# Tuning a nanobody against CymR

The starting design is a 116-residue nanobody modelled against CymR, an HTH-type transcriptional regulator from a Bacillota bacterium. Every structure and binding outcome here is computed, not measured.

Target: MKFSTRSEYGLRAMVVLAGIEDATPVSLRQIASLEQISEQYLEQIFMDLKKAELVQSIRGAYGGYLLARDASEISIRQILEVLEGPIFHCECLGKDGEQPSCSFKEEPCIVQVVWRRLQDGMDHILEGMNLRDLQQGKYL

Starting nanobody: EVQLQASGGGLVQAGGSLRLSCAASRSIASMRGMGWYRQAPGKQRELVASIMILGKKNYPDSVKGRFAISRDNAENTVYLQMNSLKPEDTAVYYCNTLGPGFRSFWGQGTQVTVSS

Here is the predicted structure of the unmutated complex.
Amino acid sequence: MKFSTRSEYGLRAMVVLAGIEDATPVSLRQIASLEQISEQYLEQIFMDLKKAELVQSIRGAYGGYLLARDASEISIRQILEVLEGPIFHCECLGKDGEQPSCSFKEEPCIVQVVWRRLQDGMDHILEGMNLRDLQQGKYL
Amino acid sequence: EVQLQASGGGLVQAGGSLRLSCAASRSIASMRGMGWYRQAPGKQRELVASIMILGKKNYPDSVKGRFAISRDNAENTVYLQMNSLKPEDTAVYYCNTLGPGFRSFWGQGTQVTVSS
Repeated sequence: MKFSTRSEYGLRAMVVLAGIEDATPVSLRQIASLEQISEQYLEQIFMDLKKAELVQSIRGAYGGYLLARDASEISIRQILEVLEGPIFHCECLGKDGEQPSCSFKEEPCIVQVVWRRLQDGMDHILEGMNLRDLQQGKYL
Repeated sequence: EVQLQASGGGLVQAGGSLRLSCAASRSIASMRGMGWYRQAPGKQRELVASIMILGKKNYPDSVKGRFAISRDNAENTVYLQMNSLKPEDTAVYYCNTLGPGFRSFWGQGTQVTVSS
């Protein structure tokens, strides 16, 4: 699995939000300055994070973003699912843009067993990681 | 790229205090986070305290209320004040910084020994 720039930048931005001392909103401009990411790109990322209810926007002159809930309640799987899109499904032996002959739905083929096990393993690892643990440096 | 030098360890009686220092070779003002970790013989390294650039401080329950992390940007130094020390706090203590892009840098350890 390749880790996209969008996912890297989004995850870094979420860690910044998890690292605030009080419930003071953080502006996209502030995050952009800290992480050297364009404000326009962050706006696109945060639109999707907000739709997924991982962040909330606060309006006004002192507005910005906050996490939608405690960082310990936000799994890394949830963040990556938003930022990478549907990348956790099996890729059958397929061609560009076409559905391959094998199906994931009823009778998985012997090859799809491999992808299913990998997907389940990644889901367990990522679901077992939350944003608070990452922000604290637990896994360093 | 960043050099970290931890100091201030030593032998102390249970109930005593120590202050650890971690001096950085360059400015810490832009570091995304700074932290202290410890490793006792035969155990995995564990987080003891961290402080993020926007102020969040983190402590595991085992040291909460006894240890305090702070940073001094003018001195390029991170401190760990350790009070009410217990024999189980005996370990090598390491400092860490998360530089730009959350890249991790480690210092050499300093030994803390707490006698009963």

Residues are numbered sequentially along each chain, not by an antibody scheme.

The nanobody's CDR2 lies along the target's Gly19 to Glu21 and reaches Gln135 and Gln136. Arg32 in CDR1 and Phe102 in CDR3 meet the target's Glu35, while the binder's Tyr37, Leu98 and Trp106 gather around the target's Leu140. Each variant is compared with the reference, the best design up to that point.

## 1. K56R

K56R is predicted to improve binding and becomes the reference. Like lysine, this CDR2 arginine lies against the target's Gly19 and shares a backbone hydrogen bond with it. It also packs against the target's Arg132. Arginines can stack their flat guanidinium groups, which may offset the repulsion between their charges.

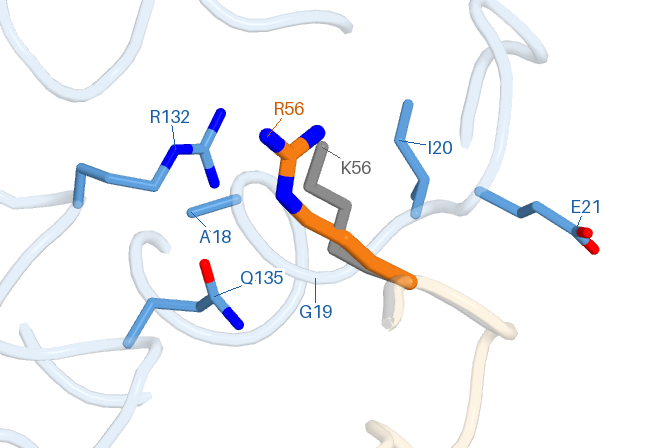
K56R near the target's Gly19 and Arg132, with the old side chain gray, the new one orange and target residues blue. Here and below, any dashes link polar atoms that lie close in one sampled model; only those that persist from model to model count as bonds in the text.

## 2. S50G and S104R

With S50G and S104R, computed binding goes down sharply, and no reliable pose emerges. Glycine removes the CDR2 hydroxyl that bonds to the backbone of the target's Gln136. Arginine puts a long, charged chain where CDR3 only grazes the target's Leu140. Either could be responsible.

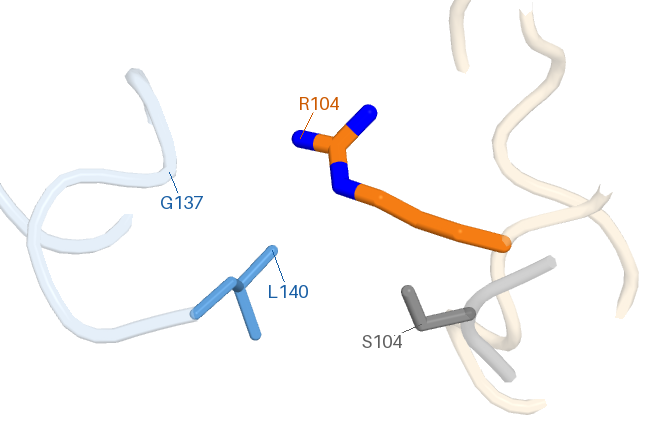
S104R beside the target's Gly137 and Leu140.

## 3. I53Y and G101L

The pair I53Y and G101L is strongly disfavored by the calculation. In the reference, Ile53 in CDR2 brushes the target's Leu34, and Gly101 in CDR3 skirts its Arg12 and Glu35. The variant cannot be placed with confidence, perhaps because these light contacts leave little room for added bulk.

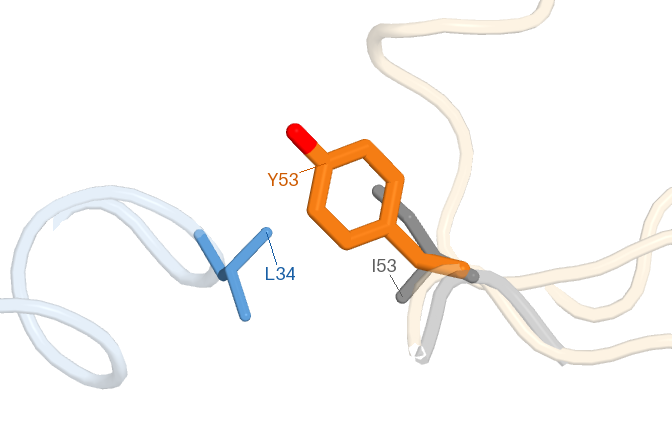
I53Y next to the target's Leu34.

## 4. G55Y and R56Y

Together, G55Y and R56Y are predicted to bind far worse, with no dependable pose. The binder's Gly55 sits at the edge of the target's Gly19 and Glu21, and Arg56 leans on the target's Arg132. Adjacent aromatic rings may crowd this CDR2 turn and disturb its backbone pairing.

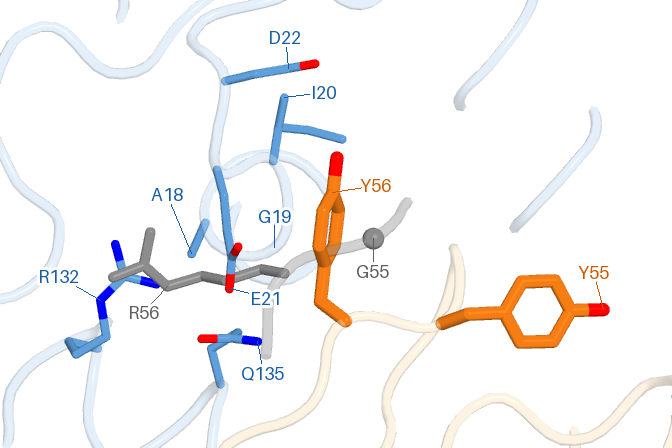
G55Y and R56Y along the target's Ala18 to Asp22, near Arg132.

## 5. M34V

M34V leaves computed binding about level, so the reference stands. Neither side chain at this CDR1 position touches the target steadily. Elsewhere, the binder's Ser50 loses its hydrogen bond, and Tyr37 and Leu98 lose some packing. The contacts do not explain why this costs so little.

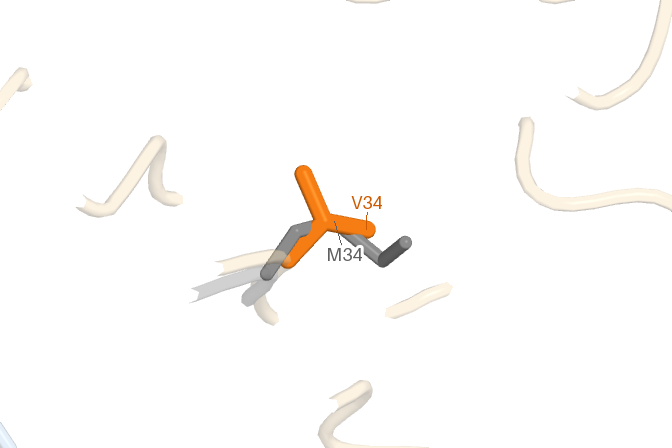
M34V, with no target residue close enough to draw.

## 6. N96L

The N96L variant is inferior by the score. Leucine at the base of CDR3 packs on the target's Leu140, which asparagine scarcely reached. However, the binder's Tyr37 stops packing on Gly137 and Leu140, and its Leu47 leaves Gln136. Despite new hydrogen bonds to the target's Gln136, the swap seems to displace more useful contacts than it adds.

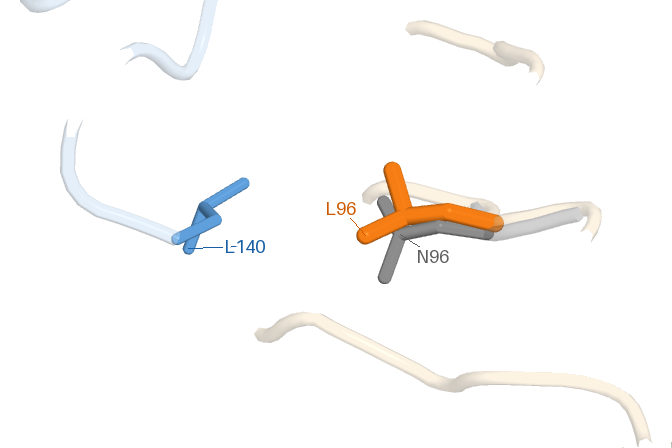
N96L beside the target's Leu140.

## 7. R32Y and L98V

Combining R32Y with L98V is predicted to impair binding severely, and the pose becomes uncertain. The binder's Arg32 had a salt bridge to the target's Glu35 and a hydrogen bond to the Leu34 backbone. Tyrosine cannot form that salt bridge, and the shorter valine may fall short of the target's Leu140. Their effects cannot be separated.

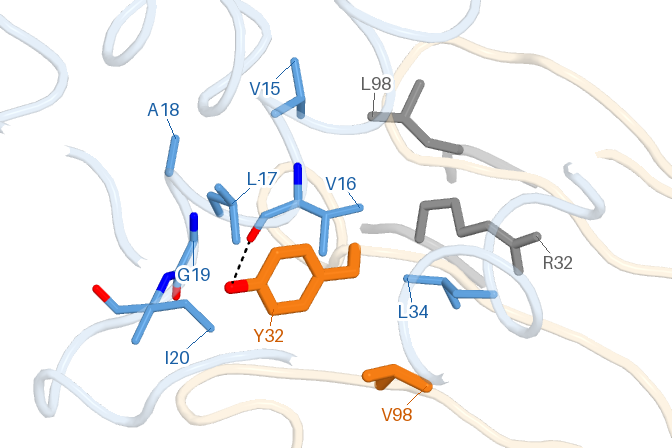
R32Y and L98V, with the target's Val15 to Ile20 and Leu34.

## 8. L54M and S104N

L54M with S104N is far inferior by the score. Methionine in CDR2 keeps leucine's contacts with the target's Ile20, Val26 and Glu21 but loses Leu34, which the binder's Ile53 picks up. Asn104 packs on the target's Leu140. Branched leucine may fill its hydrophobic site better, but these modest shifts hardly explain so large a drop.

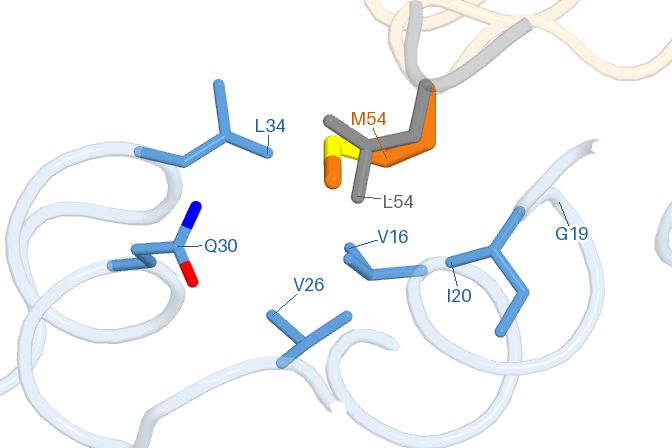
L54M among the target's Ile20, Val26 and Leu34.

## 9. N58S and S104A

N58S plus S104A is predicted to bind better, and both swaps enter the reference. Ser58 in CDR2 still rests on the target's Gln136, although asparagine's hydrogen bond to Gln135 is absent in this model. Ala104 packs on the target's Leu140, while the binder's Leu98 slips off it. A small nonpolar group plausibly suits that leucine, though neither swap is tested alone.

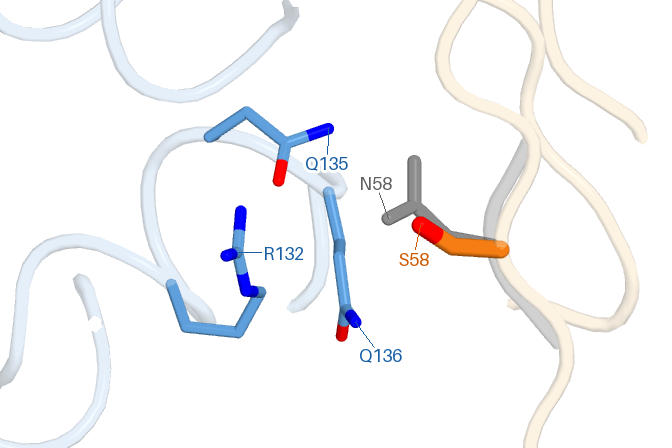
N58S near the target's Arg132, Gln135 and Gln136.

## 10. R56N and F102Y

Computed binding falls steeply with R56N and F102Y, and no trustworthy pose remains. Asparagine may be too short to follow the binder's Arg56 onto the target's Arg132. Phe102 had nestled against the target's Arg12, Val15, Val16 and Glu35, where an added hydroxyl might be buried without a partner.

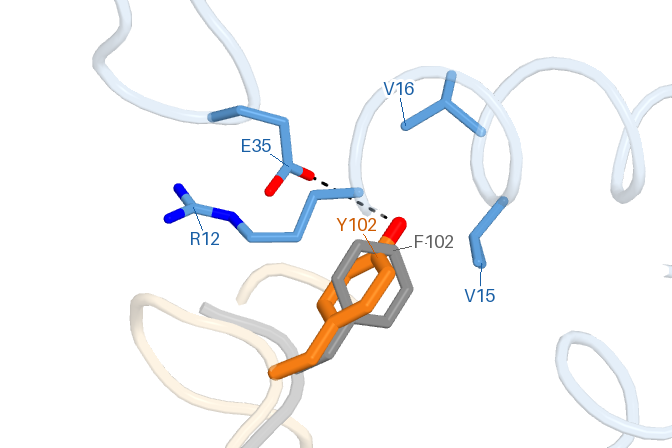
F102Y against the target's Arg12, Val15, Val16 and Glu35.

## 11. R32I and G33F

The calculation favors R32I with G33F, and this variant becomes the reference. Ile32 gives up arginine's salt bridge and hydrogen bond, packing on the target's Leu34 instead. Phe33 reaches the target's Gln136, Gly137 and Leu140, where glycine had no steady contact.

The binder's Met52 also gains packing on Val15, and Ile53 and Leu54 on Leu34, although Tyr37 loses it on Gly137. Broader nonpolar contact appears to outweigh the lost polar bonds, with the credit belonging to the pair.

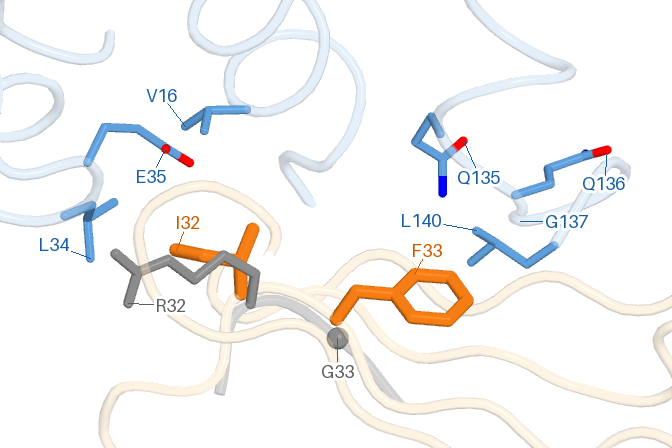
R32I and G33F near the target's Leu34, Glu35, Gln136, Gly137 and Leu140.

## 12. R56P and L98T

R56P and L98T are predicted to bind much worse, yielding no convincing pose. Proline restricts the backbone and lacks an amide hydrogen, so it could upset CDR2's pairing with the target's Gly19. Threonine is shorter and more polar than Leu98, which packs on the target's Leu140 in the current reference.

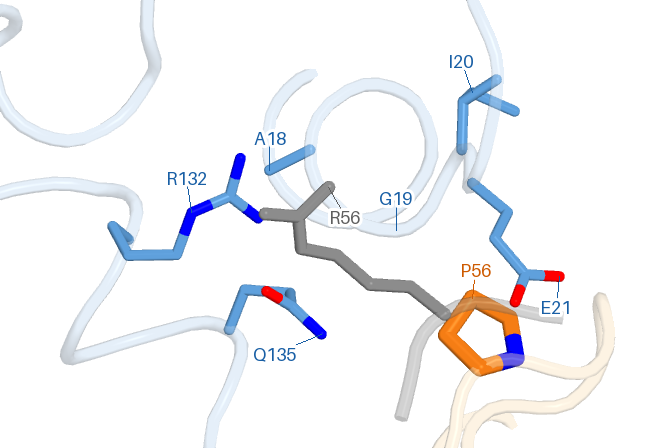
R56P near the target's Gly19 and Arg132.

## 13. L98F and G101F

The CDR3 swaps L98F and G101F are disfavored by the calculation. Phe98 stays on the target's Leu140, but Phe101 trades glycine's backbone hydrogen bond to Glu35 for packing on Gln36. The binder's Pro100 shifts from Gln36 to Glu35, Phe102 leaves Arg12, and Ser50 loses its bond to Gln136. The added bulk appears to push the loop out of position.

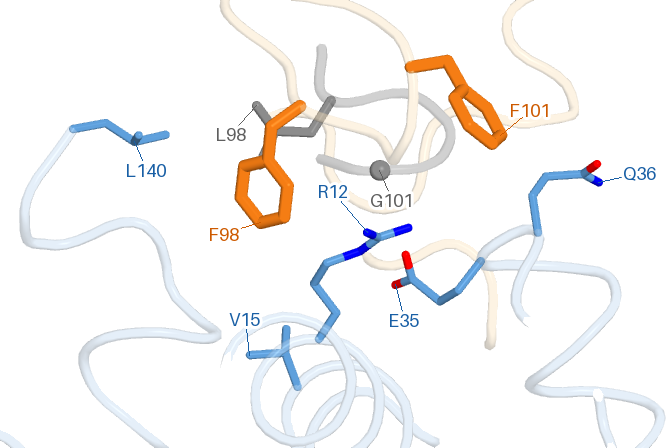
L98F and G101F with the target's Arg12, Glu35, Gln36 and Leu140.

## 14. G55T and R56H

G55T with R56H is predicted to impair binding greatly, and the model finds no secure placement. Branched threonine may strain the turn beside the target's Gly19 and Glu21, while histidine lacks arginine's reach toward the target's Arg132. Every replacement of Arg56 has come with a second swap, so its own share remains uncertain.

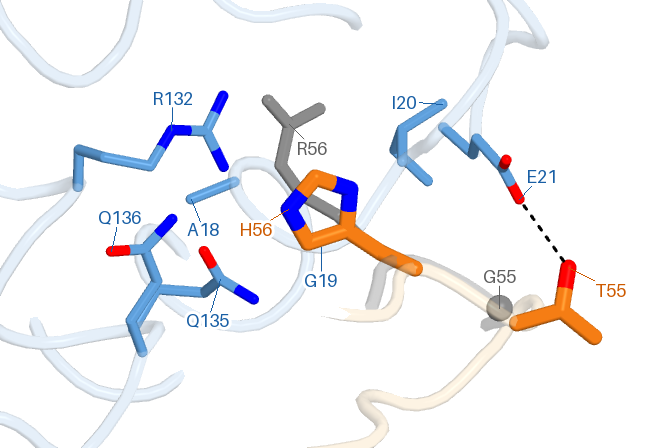
G55T and R56H near the target's Gly19, Glu21 and Arg132.

## 15. G55S and G101S

Under G55S and G101S, computed binding goes down. Ser55 grazes the same target residues as glycine, but Ser101 loses the backbone hydrogen bond to the target's Glu35, and the binder's Phe102 loses its packing there. New hydrogen bonds, from Arg56 to the target's Ile20 and Pro100 to its Arg12, apparently do not compensate. Even a small side chain may alter these loops.

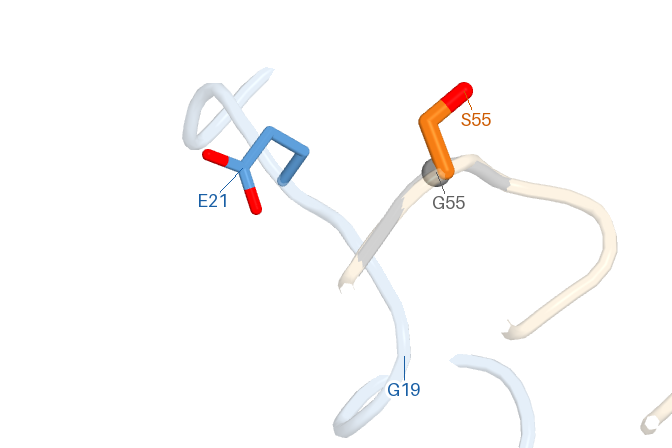
G55S beside the target's Gly19 and Glu21.

## 16. L54I and G101K

The variant carrying L54I and G101K is heavily disfavored by the calculation and has no reliable pose. Isoleucine branches closer to the backbone than leucine and may fit poorly among the target's Ile20, Val26 and Leu34. Lysine could attract the target's Glu35, but it also approaches Arg12 and removes glycine's flexibility.

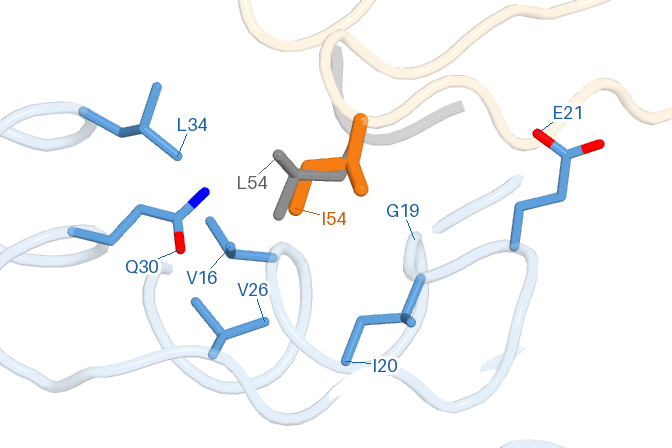
L54I among the target's Ile20, Val26 and Leu34.

## The resulting design

The best design is variant 11, carrying R32I, G33F, K56R, N58S and S104A. It is predicted to bind far better than the start, with a confidently modelled interface.

Final nanobody: EVQLQASGGGLVQAGGSLRLSCAASRSIASMIFMGWYRQAPGKQRELVASIMILGRKSYPDSVKGRFAISRDNAENTVYLQMNSLKPEDTAVYYCNTLGPGFRAFWGQGTQVTVSS

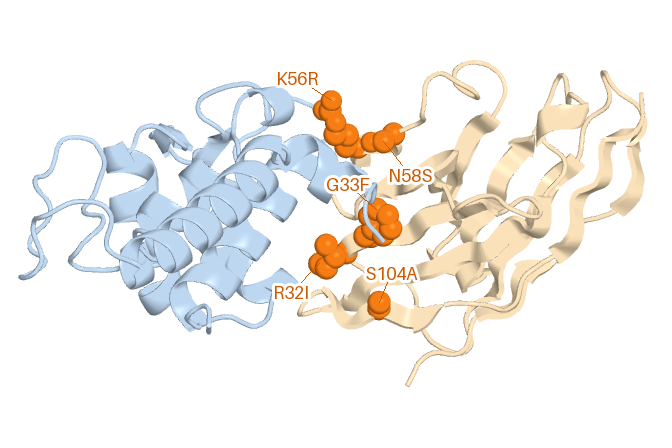
The final complex, with the target pale blue, the binder pale orange and side chains that differ from the start as orange spheres.

## What CymR wants from a binder

The predictions favor nonpolar cover over two regions of the target. The binder's Ile32, Met52, Ile53, Leu54 and Phe102 cover the surface around Val15, Val16, Ile20, Val26 and Leu34. Its Phe33, Tyr37, Leu47, Leu98 and Trp106 cover Gln136 to Leu140. The starting salt bridge to Glu35 is dispensable when Ile32 and Phe33 arrive together.

The modelled hydrogen bonds go largely to the target's backbone: Leu54 to Glu21, Arg56 to Gly19, Ser50 to Gln136 and Tyr37 to Gly137. Arginine is favored over lysine at binder position 56, despite the nearby positive charge. Small residues are favored as a pair at 58 and 104, and Ser58 bonds to the target's Gln135 in the final model.

The calculations argue against leucine at binder position 96. They also suggest keeping Gly55, Gly101, Leu54 and Leu98, although that evidence comes entirely from paired swaps.